Target, a DUF5085 family protein from Carnobacterium maltaromaticum: MKPIESAFVMNNLIKYEAEMLKKDWQKGFDRLNRITFDNGLYQNGPLFFSINDDESSDTANFVFYLPVCWKAELEENPTFSYQKKVAFEDTLSIRQAESLAGFPEAIQLLKETAEKEQVEISNDYYCVFTEVYGEMMIDVHVPILEESD

Starting design, an 89-residue minibinder: MKKERKADFSKALKEIIKRYEKTGGTKESFEEYYKEAQKAFKASGLTVKEKFKVLKKLALDFDGQNYHSFFYHIAKFLEAEKKKEEKKQ

The predicted pose of the binder on its target:
């Protein structure tokens, strides 16, 4: 599997930031699903998160995102916020990373590719999770930082 | 014939995605394009497995605009069809 270059754009997002064990990532999605149900929000895309990769720790800073159909009004909620857009014109991407056993292996491949190609990348990796036909499809994107070449 | 139906299905979905991207994602525009996608899905004449293959291939043709949103909704149609097949067994 070879990484490709692509844009990454997601609109109308409910956002939840949390530090947690890397293995516990589903808890963030569970919490977003709970608030969606409790507030009658209508999901308009797959759940995704960004993870700031720090190989020295079992914990990570996550930002969990839930795409919704229109701007959400989150009255009196200090934990969740609305973000209009996440957009990167240029990312290194691995589509269908489930063939690599998941997002950690995809992140490693992206790092190796960036090093080999001498491309400067962000420390924030965007992992998109779509359940299709009983299987999880995983896409991983890392923003490319502008170079001075 | 099967190639033609897959191509027609793929073309229909691409057109629907592009139109939805132009609308900026209002509730009304979403409901309209959801109905169009559902109609294309039912009219395809393809099996659930064939539709899944088309969707995975189509995912590779888009650069991530509103694709993820639309692909998510099409995946929900596949889940519904899979449940119907499981109930028949």
């Amino acid at each position: 599997m070879k990484p490709i270059e692509s844009a990454f754009v997601m609109n109308n997002l409910i956002k939840y930031e949390a530090e947690m064990l890397k293995k516990d990532w589903q808890k963030g999605f569970d919490r977003l699903n709970r608030i969606t149900f409790d507030n009658g929000l209508y999901q308009n895309g797959p759940l995704f998160f960004s993870i700031n990769d720090d190989e020295s720790s079992d914990t990570a800073n996550f930002v969990f995102y839930l795409p919704v159909c229109w701007k959400a009004e989150l009255e009196e909620n200090p934990t969740f916020s609305y973000q209009k857009k996440v957009a990167f014109e240029d990312t290194l991407s691995i589509r269908q990373a489930e063939s690599l056993a998941g997002f950690p292996e995809a992140i490693q491949l992206l790092k190796e590719t960036a090093e080999k190609e001498q491309v400067e990348i962000s420390n924030d990796y965007y992992c998109v999770f779509t359940e299709v036909y009983g299987e999880m499809m995983i896409d991983v994107h890392v923003p490319i930082l502008e170079e001075s070449d | 014939m099967k190639k033609e139906r897959k191509a027609d299905f793929s073309k229909a979905l691409k057109e629907i995605i592009k139109r939805y991207e132009k609308t900026g994602g209002t509730k009304e525009s979403f409901e309209e394009y959801y109905k169009e996608a559902q109609k294309a899905f039912k009219a395809s004449g393809l099996t659930v497995k064939e539709k899944f293959k088309v969707l995975k291939k189509l995912a590779l043709d888009f650069d991530g605009q509103n694709y993820h949103s639309f692909f998510y909704h099409i995946a929900k149609f596949l889940e519904a069809e899979k449940k119907k097949e499981e109930k028949k067994q």

The site consisted of target strands and their adjoining loops. The strands presented nonpolar side chains (F8, M10, V128, V132, M137) beside polar and charged ones (N11, R95, D139, H141), while the loops supplied Q43 to P46, W70, Q96 and Y133. The binder met this surface mainly through helix 3, helix 4 and the loop between them. Every structure and binding outcome described here was predicted by computation, and none was measured.

## Mutant 1: Y72T

Binder Y72, in helix 4, lay against target Q43, G45 and P46. With Y72T, predicted affinity declined from that of the starting design. The mutant could not be placed reliably on the target, so its contacts were unknown. Threonine was probably too small to cover this loop as the ring had.

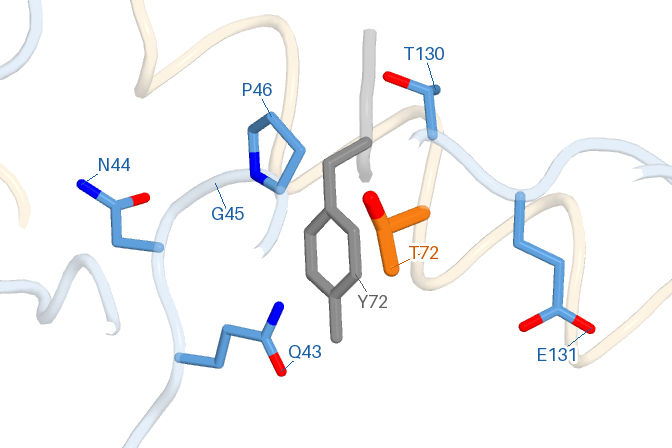
Y72T near target Q43 to P46, with the old side chain in gray, the new one in orange and target residues in blue. Only one of the repeated predictions is pictured each time, with dashes for its possible hydrogen bonds; a bond that most other predictions lack is treated as absent in the text.

## Mutant 2: F30M

F30M replaced a helix 2 ring that rested on target Y42. Predicted binding was essentially unchanged, and the substitution was not kept. Methionine only grazed target N44, which suggested that the aromatic contact with Y42 had contributed little.

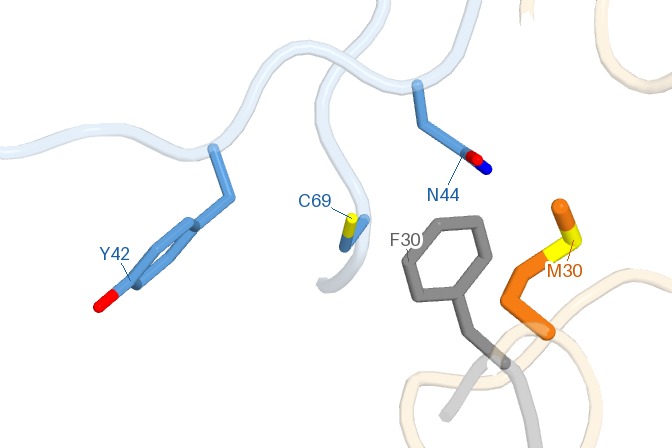
F30M with target Y42, N44 and C69.

## Mutant 3: A75S and E79Q

In helix 4, A75 sat against target V132 and E79 brushed target Y133. With A75S and E79Q, the complex was predicted to be about as stable as before. Serine kept the V132 contact, glutamine just reached target E131, and binder N66 lost its hydrogen bond to target N11. Both substitutions roughly preserved size, which may explain the tolerance. Neither was retained.

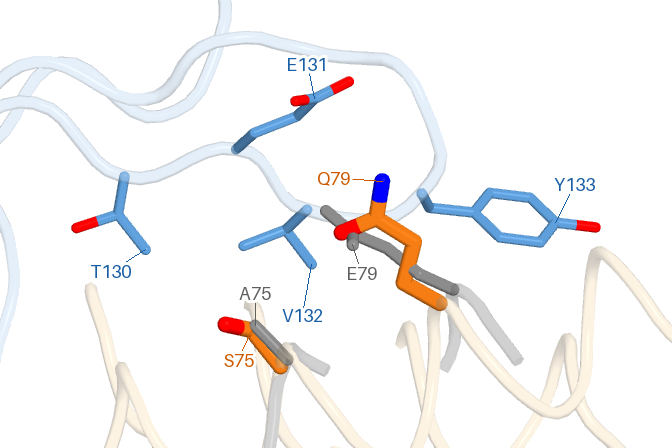
A75S and E79Q beside target T130 to Y133.

## Mutant 4: K56S and K82L

K56, in helix 3, leaned on target Q96 and hydrogen-bonded to it through the backbone, while K82, in helix 4, lay against target Y133. Against the working design, K56S with K82L likely lost on binding. No dependable model of the complex emerged. The long lysine side chains may have supplied useful contact surface, but their effects could not be separated.

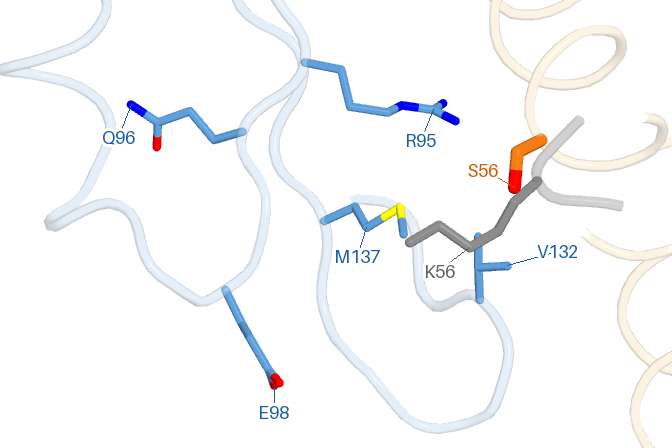
K56S near target R95, Q96 and E98.

## Mutant 5: N66L and S69Y

Binder loop residue N66 hydrogen-bonded to target N11, and S69, in helix 4, to the backbone of target N44. N66L with S69Y gave a binder predicted to be on par with the working design. Leucine made no lasting contact. Tyrosine covered target M10, G45 and P46 and bonded to the N11 backbone, while binder Q65 gained a bond to N11 and binder Y67 met target D139. The added contacts brought no evident benefit, and the pair was set aside.

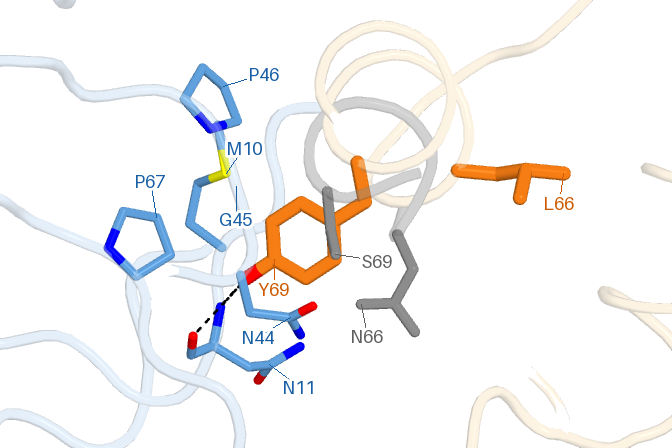
S69Y and N66L with target M10, N11 and N44 to P46.

## Mutant 6: D63N

D63, in the binder loop, made only glancing contact with target A7 and R95. Predicted affinity for D63N showed no real departure from the working design. Asparagine bonded to the backbone of target E5 and rested on S6, but binder K56 stopped leaning on target Q96. Gain and loss may have cancelled, and D63 stayed.

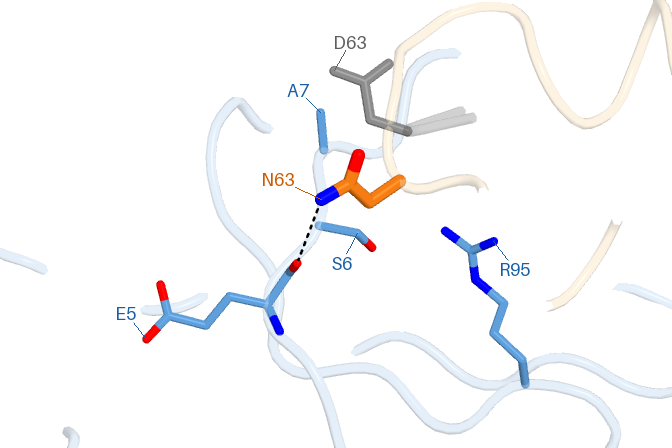
D63N among target E5, S6, A7 and R95.

## Mutant 7: Y33F and S69H

Y33F altered a helix 2 residue with no persistent target contact, and S69H replaced the serine bonded to the backbone of target N44. Predicted binding improved greatly, and this mutant became the working design.

H69 kept the backbone bond and also laid its ring against N44, whereas F33 remained out of steady contact. Binder K56 lost its packing against target Q96, and binder N66 its bond to target N11. Histidine was the more plausible contributor, since it combines hydrogen bonding with a compact ring, but an effect of Y33F within the binder could not be excluded.

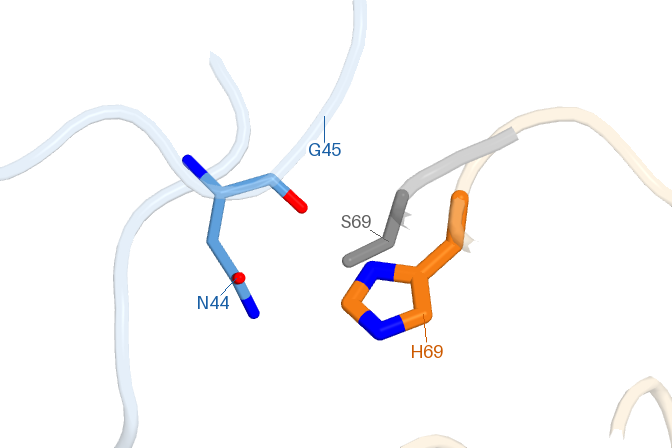
S69H beside target N44 and G45.

## Mutant 8: F71Y and A75G

In helix 4, F71 contacted target T130 and V132, and A75 also met V132. Once the binder acquired F71Y and A75G, the modelled complex was less stable. Tyrosine kept the old contacts and added target M137, while glycine hardly reached V132. Glycine removes a methyl group and tends to destabilize helices, though placing a hydroxyl near nonpolar side chains might also have been costly.

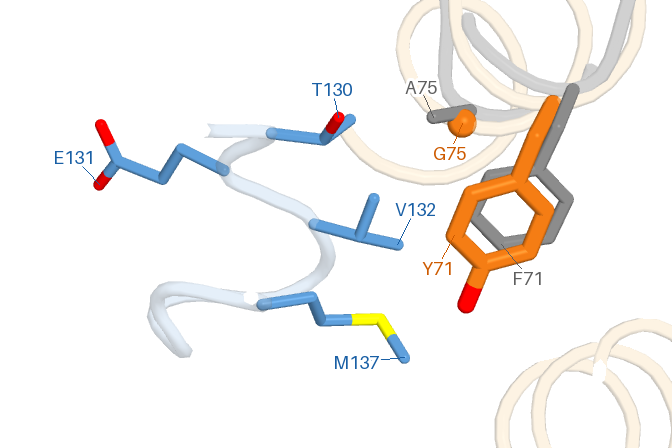
F71Y and A75G with target T130, V132 and M137.

## Mutant 9: H68Y

H68, in helix 4, sat among target F8, M10, P46, V128 and D139 and hydrogen-bonded to target H141. H68Y was predicted to make a better binder than the working design and was carried forward.

Tyrosine kept all these contacts and added a hydrogen bond to D139. It appeared to suit a mixed pocket, offering its ring to the nonpolar residues and its hydroxyl to the polar ones. Nearby, binder H69 gained contact with target M10 and N11, including a bond to the N11 backbone, while binder H73 no longer rested on target N44.

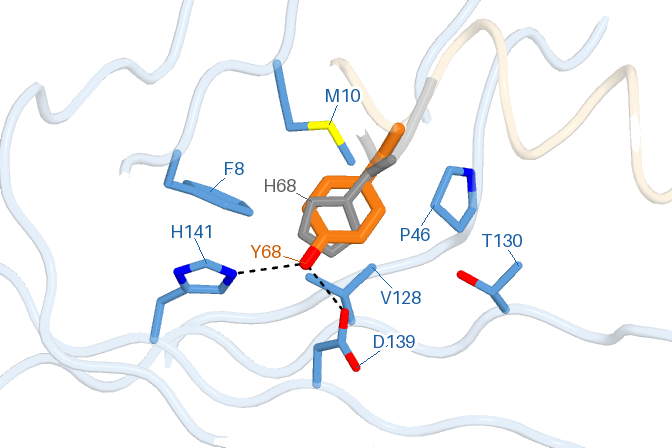
H68Y among target F8, M10, P46, V128, D139 and H141.

## Mutant 10: G64N and K82A

G64, in the binder loop, skimmed target S6, A7, F8 and R95, and binder K82 lay against target Y133. With G64N and K82A, predicted affinity fell far below that of the working design. Asparagine found no stable partner, alanine still met Y133, and binder H69 lost contact with target M10. These modest changes did not explain so large a drop. The loop may have needed the backbone freedom of glycine, but G64N was not tested alone.

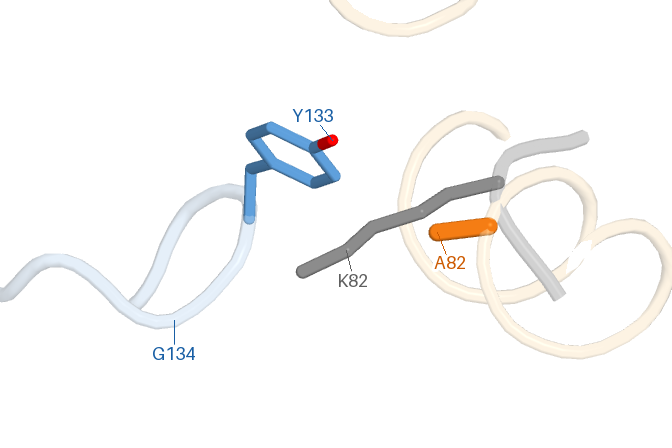
K82A beside target Y133 and G134.

## Mutant 11: Q65P and E79N

Q65P changed a binder loop residue without a regular target contact, and E79N a helix 4 residue that lightly touched target Y133 and G134. Computed binding improved, and both substitutions entered the working design.

N79 hydrogen-bonded to the backbone of target E131 and Y133, while P65 only brushed target V9 and N11. The short amide seemed to fit this backbone in a way that the longer glutamine of mutant 3 had not. Proline may also have helped by stiffening the loop.

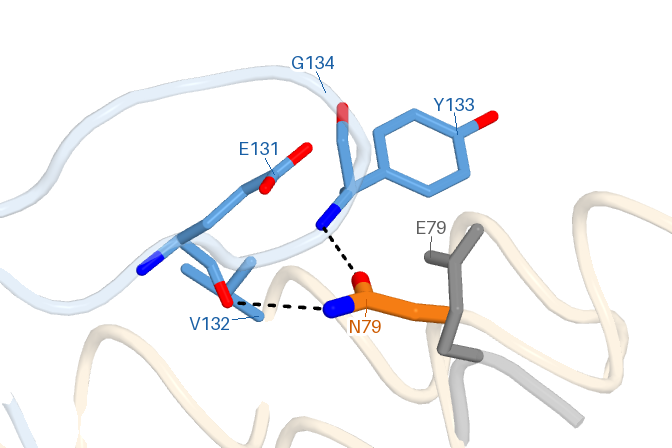
E79N with target E131 to G134.

## Mutant 12: A59G

A59, in helix 3, touched target M137 and bonded through its backbone to target R95. With A59G, the complex was expected to be less stable. Glycine held neither contact, and the backbone bonds from binder K56 to target Q96 and from binder F62 to R95 disappeared. Binder L58 and L60 instead made backbone bonds to target R95 and S6, respectively. The alanine methyl had probably helped hold this end of the helix in register.

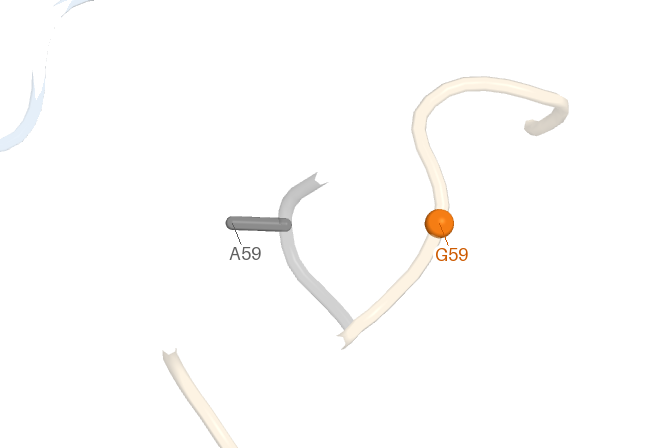
A59G, with the old binder laid onto the new pose and no target residue close enough to be drawn.

## Mutant 13: Y68E

Binder Y68 filled the pocket around target F8, M10, P46 and V128 and bonded to target D139 and H141. Against the working design, Y68E was predicted to lose on binding. Glutamate kept F8, V128 and the H141 bond and formed a salt bridge with target R95, but it gave up M10 and P46 and brought a negative charge close to D139. Repulsion and the missing ring probably outweighed the salt bridge.

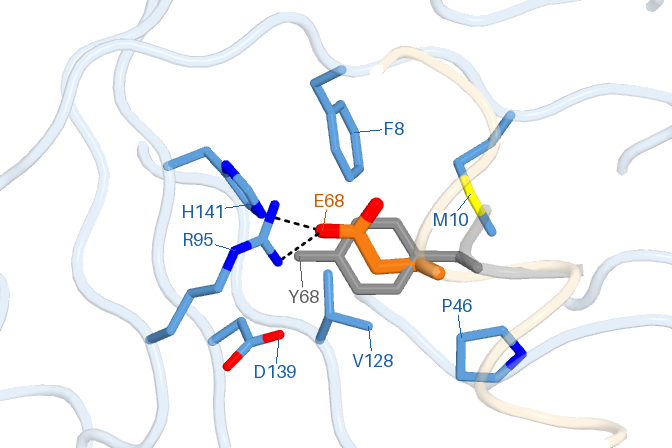
Y68E among target F8, R95, V128, D139 and H141.

## Mutant 14: A59G and Y72W

Binder A59 engaged target R95 and M137, and binder Y72 covered target Q43 to P46. A59G with Y72W was predicted to give a far poorer binder than the working design. Tryptophan covered the same loop, but glycine scarcely reached R95, and binder K56 and F62 again lost their backbone bonds. The resemblance to mutant 12 implicated A59G, although the contacts did not explain why the decline was larger.

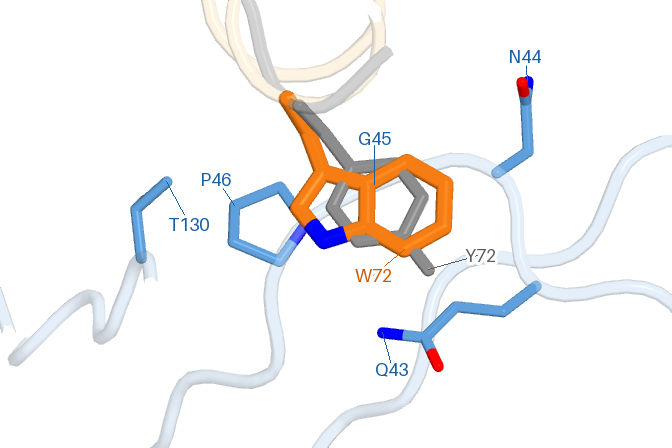
Y72W with target Q43 to P46 and T130.

## Mutant 15: L60G and Y72W

L60, in helix 3, rested on target Q96, and binder Y72 on target Q43 to P46. For L60G with Y72W, predicted affinity stayed near that of the working design, and the pair was not kept. Glycine grazed target I4 and R95, tryptophan maintained the loop contacts, and binder K27 lost contact with target W70. Another broad aromatic ring therefore seemed acceptable at position 72.

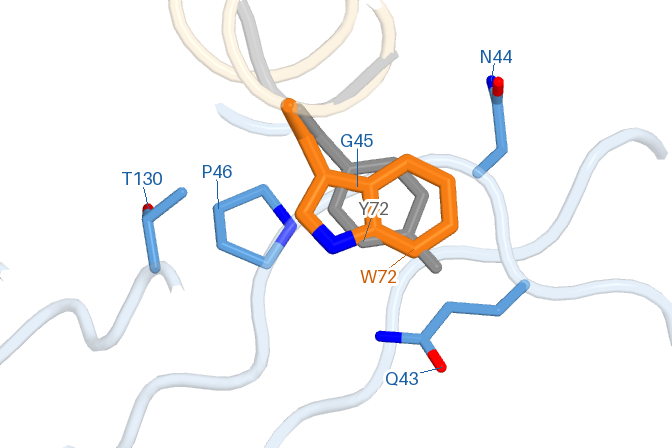
Y72W beside target Q43, N44, G45 and P46.

## Mutant 16: L60G

L60G alone removed the leucine that met target Q96. Computed binding was about the same, and L60 remained in the working design. Glycine had only faint contact with target R95, while binder D63 settled against target A7 and binder P65 made a backbone bond to target N11. Unlike its neighbour A59, L60 appeared to have a dispensable side chain.

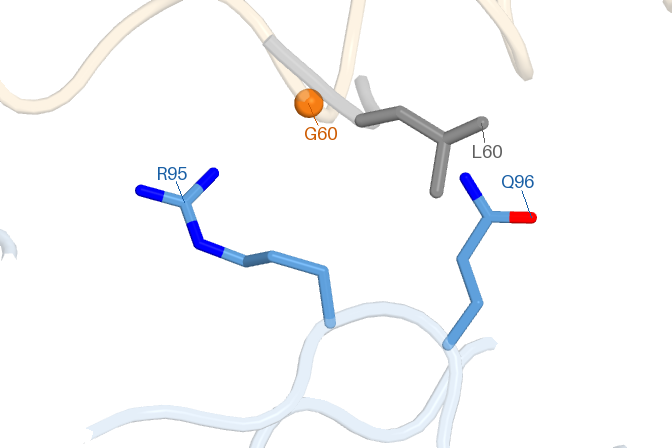
L60G near target R95 and Q96.

## Mutant 17: A59V and F62V

Binder A59 and loop residue F62 both made backbone bonds to target R95, and A59 also touched target M137. With A59V and F62V, the complex was predicted to be less stable. V59 preserved the alanine's contacts, but V62 lost its bond, and binder L60 came away from target Q96. This hinted that phenylalanine had supported the shape of the loop, though a branched valine in helix 3 could also have contributed.

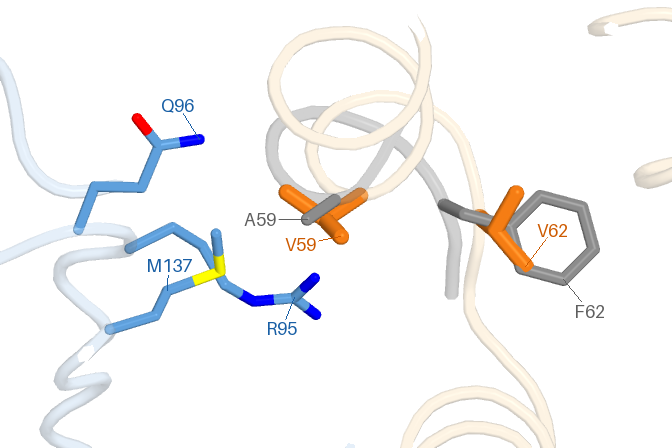
A59V and F62V with target R95, Q96 and M137.

## Mutant 18: N66S and Y72Q

Binder N66 hydrogen-bonded to target N11, and binder Y72 lay across target Q43 to P46. Against the working design, N66S with Y72Q lost heavily on predicted binding. The binder took a different pose, in which serine had no consistent contact and glutamine bonded to target S6 and the A7 backbone. Loss of the ring was the likelier cause, given mutant 1, but a share for N66S remained possible.

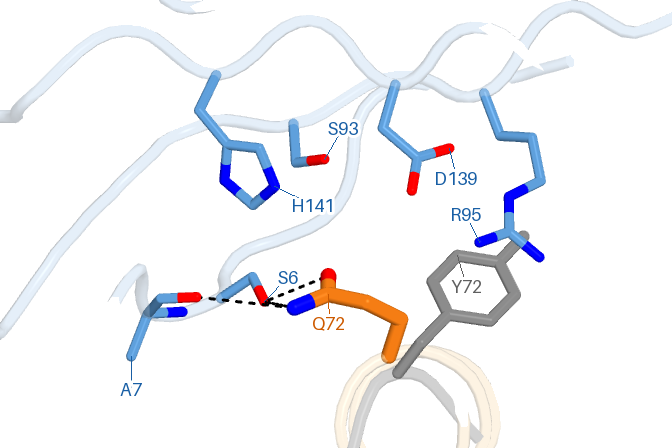
Y72Q near target S6, A7 and R95, with the old binder laid onto the new pose.

## Final design

Mutant 11 was the best design overall. It carried Y33F, Q65P, H68Y, S69H and E79N, its interface was modelled with confidence, and it was predicted to bind far better than the starting design.

Final sequence: MKKERKADFSKALKEIIKRYEKTGGTKESFEEFYKEAQKAFKASGLTVKEKFKVLKKLALDFDGPNYYHFFYHIAKFLNAEKKKEEKKQ

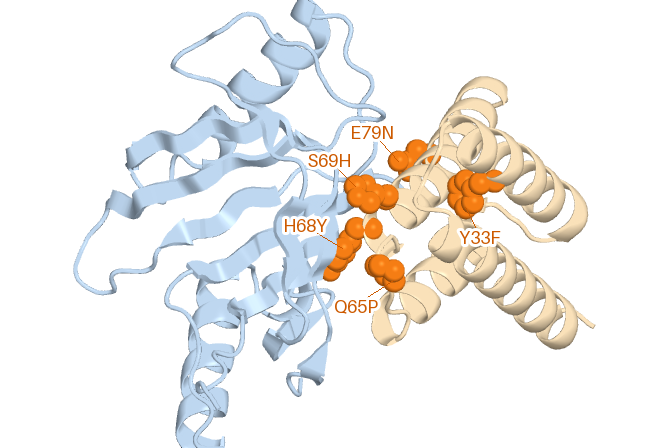
The whole final complex, with the target in pale blue, the binder in pale orange and the side chains that differ from the start as orange spheres.

## What the target wanted from a binder

The predictions favored an interface built around aromatic residues on binder helix 4. Position 68 did best with tyrosine, which filled the pocket at target F8, M10, P46 and V128 and bonded to D139 and H141. Position 72 called for a broad ring, tyrosine or tryptophan, over target Q43 to P46. Binder H69 and N79 were also favored, the first bonding to the target backbone at N11 and N44 and the second at E131 and Y133, although each arrived with another substitution. On helix 3 and the following loop, the predictions favored keeping A59 and F62, whose backbones engaged target R95.

The clearest things to avoid were glycine at binder position 59, a negative charge at 68 and loss of the ring at 72. Paired substitutions also argued, less certainly, for leaving binder K56, G64, F71 and K82 alone and avoiding glycine at 75. Binder positions 30, 60 and 63 tolerated the substitutions tried, with no predicted gain.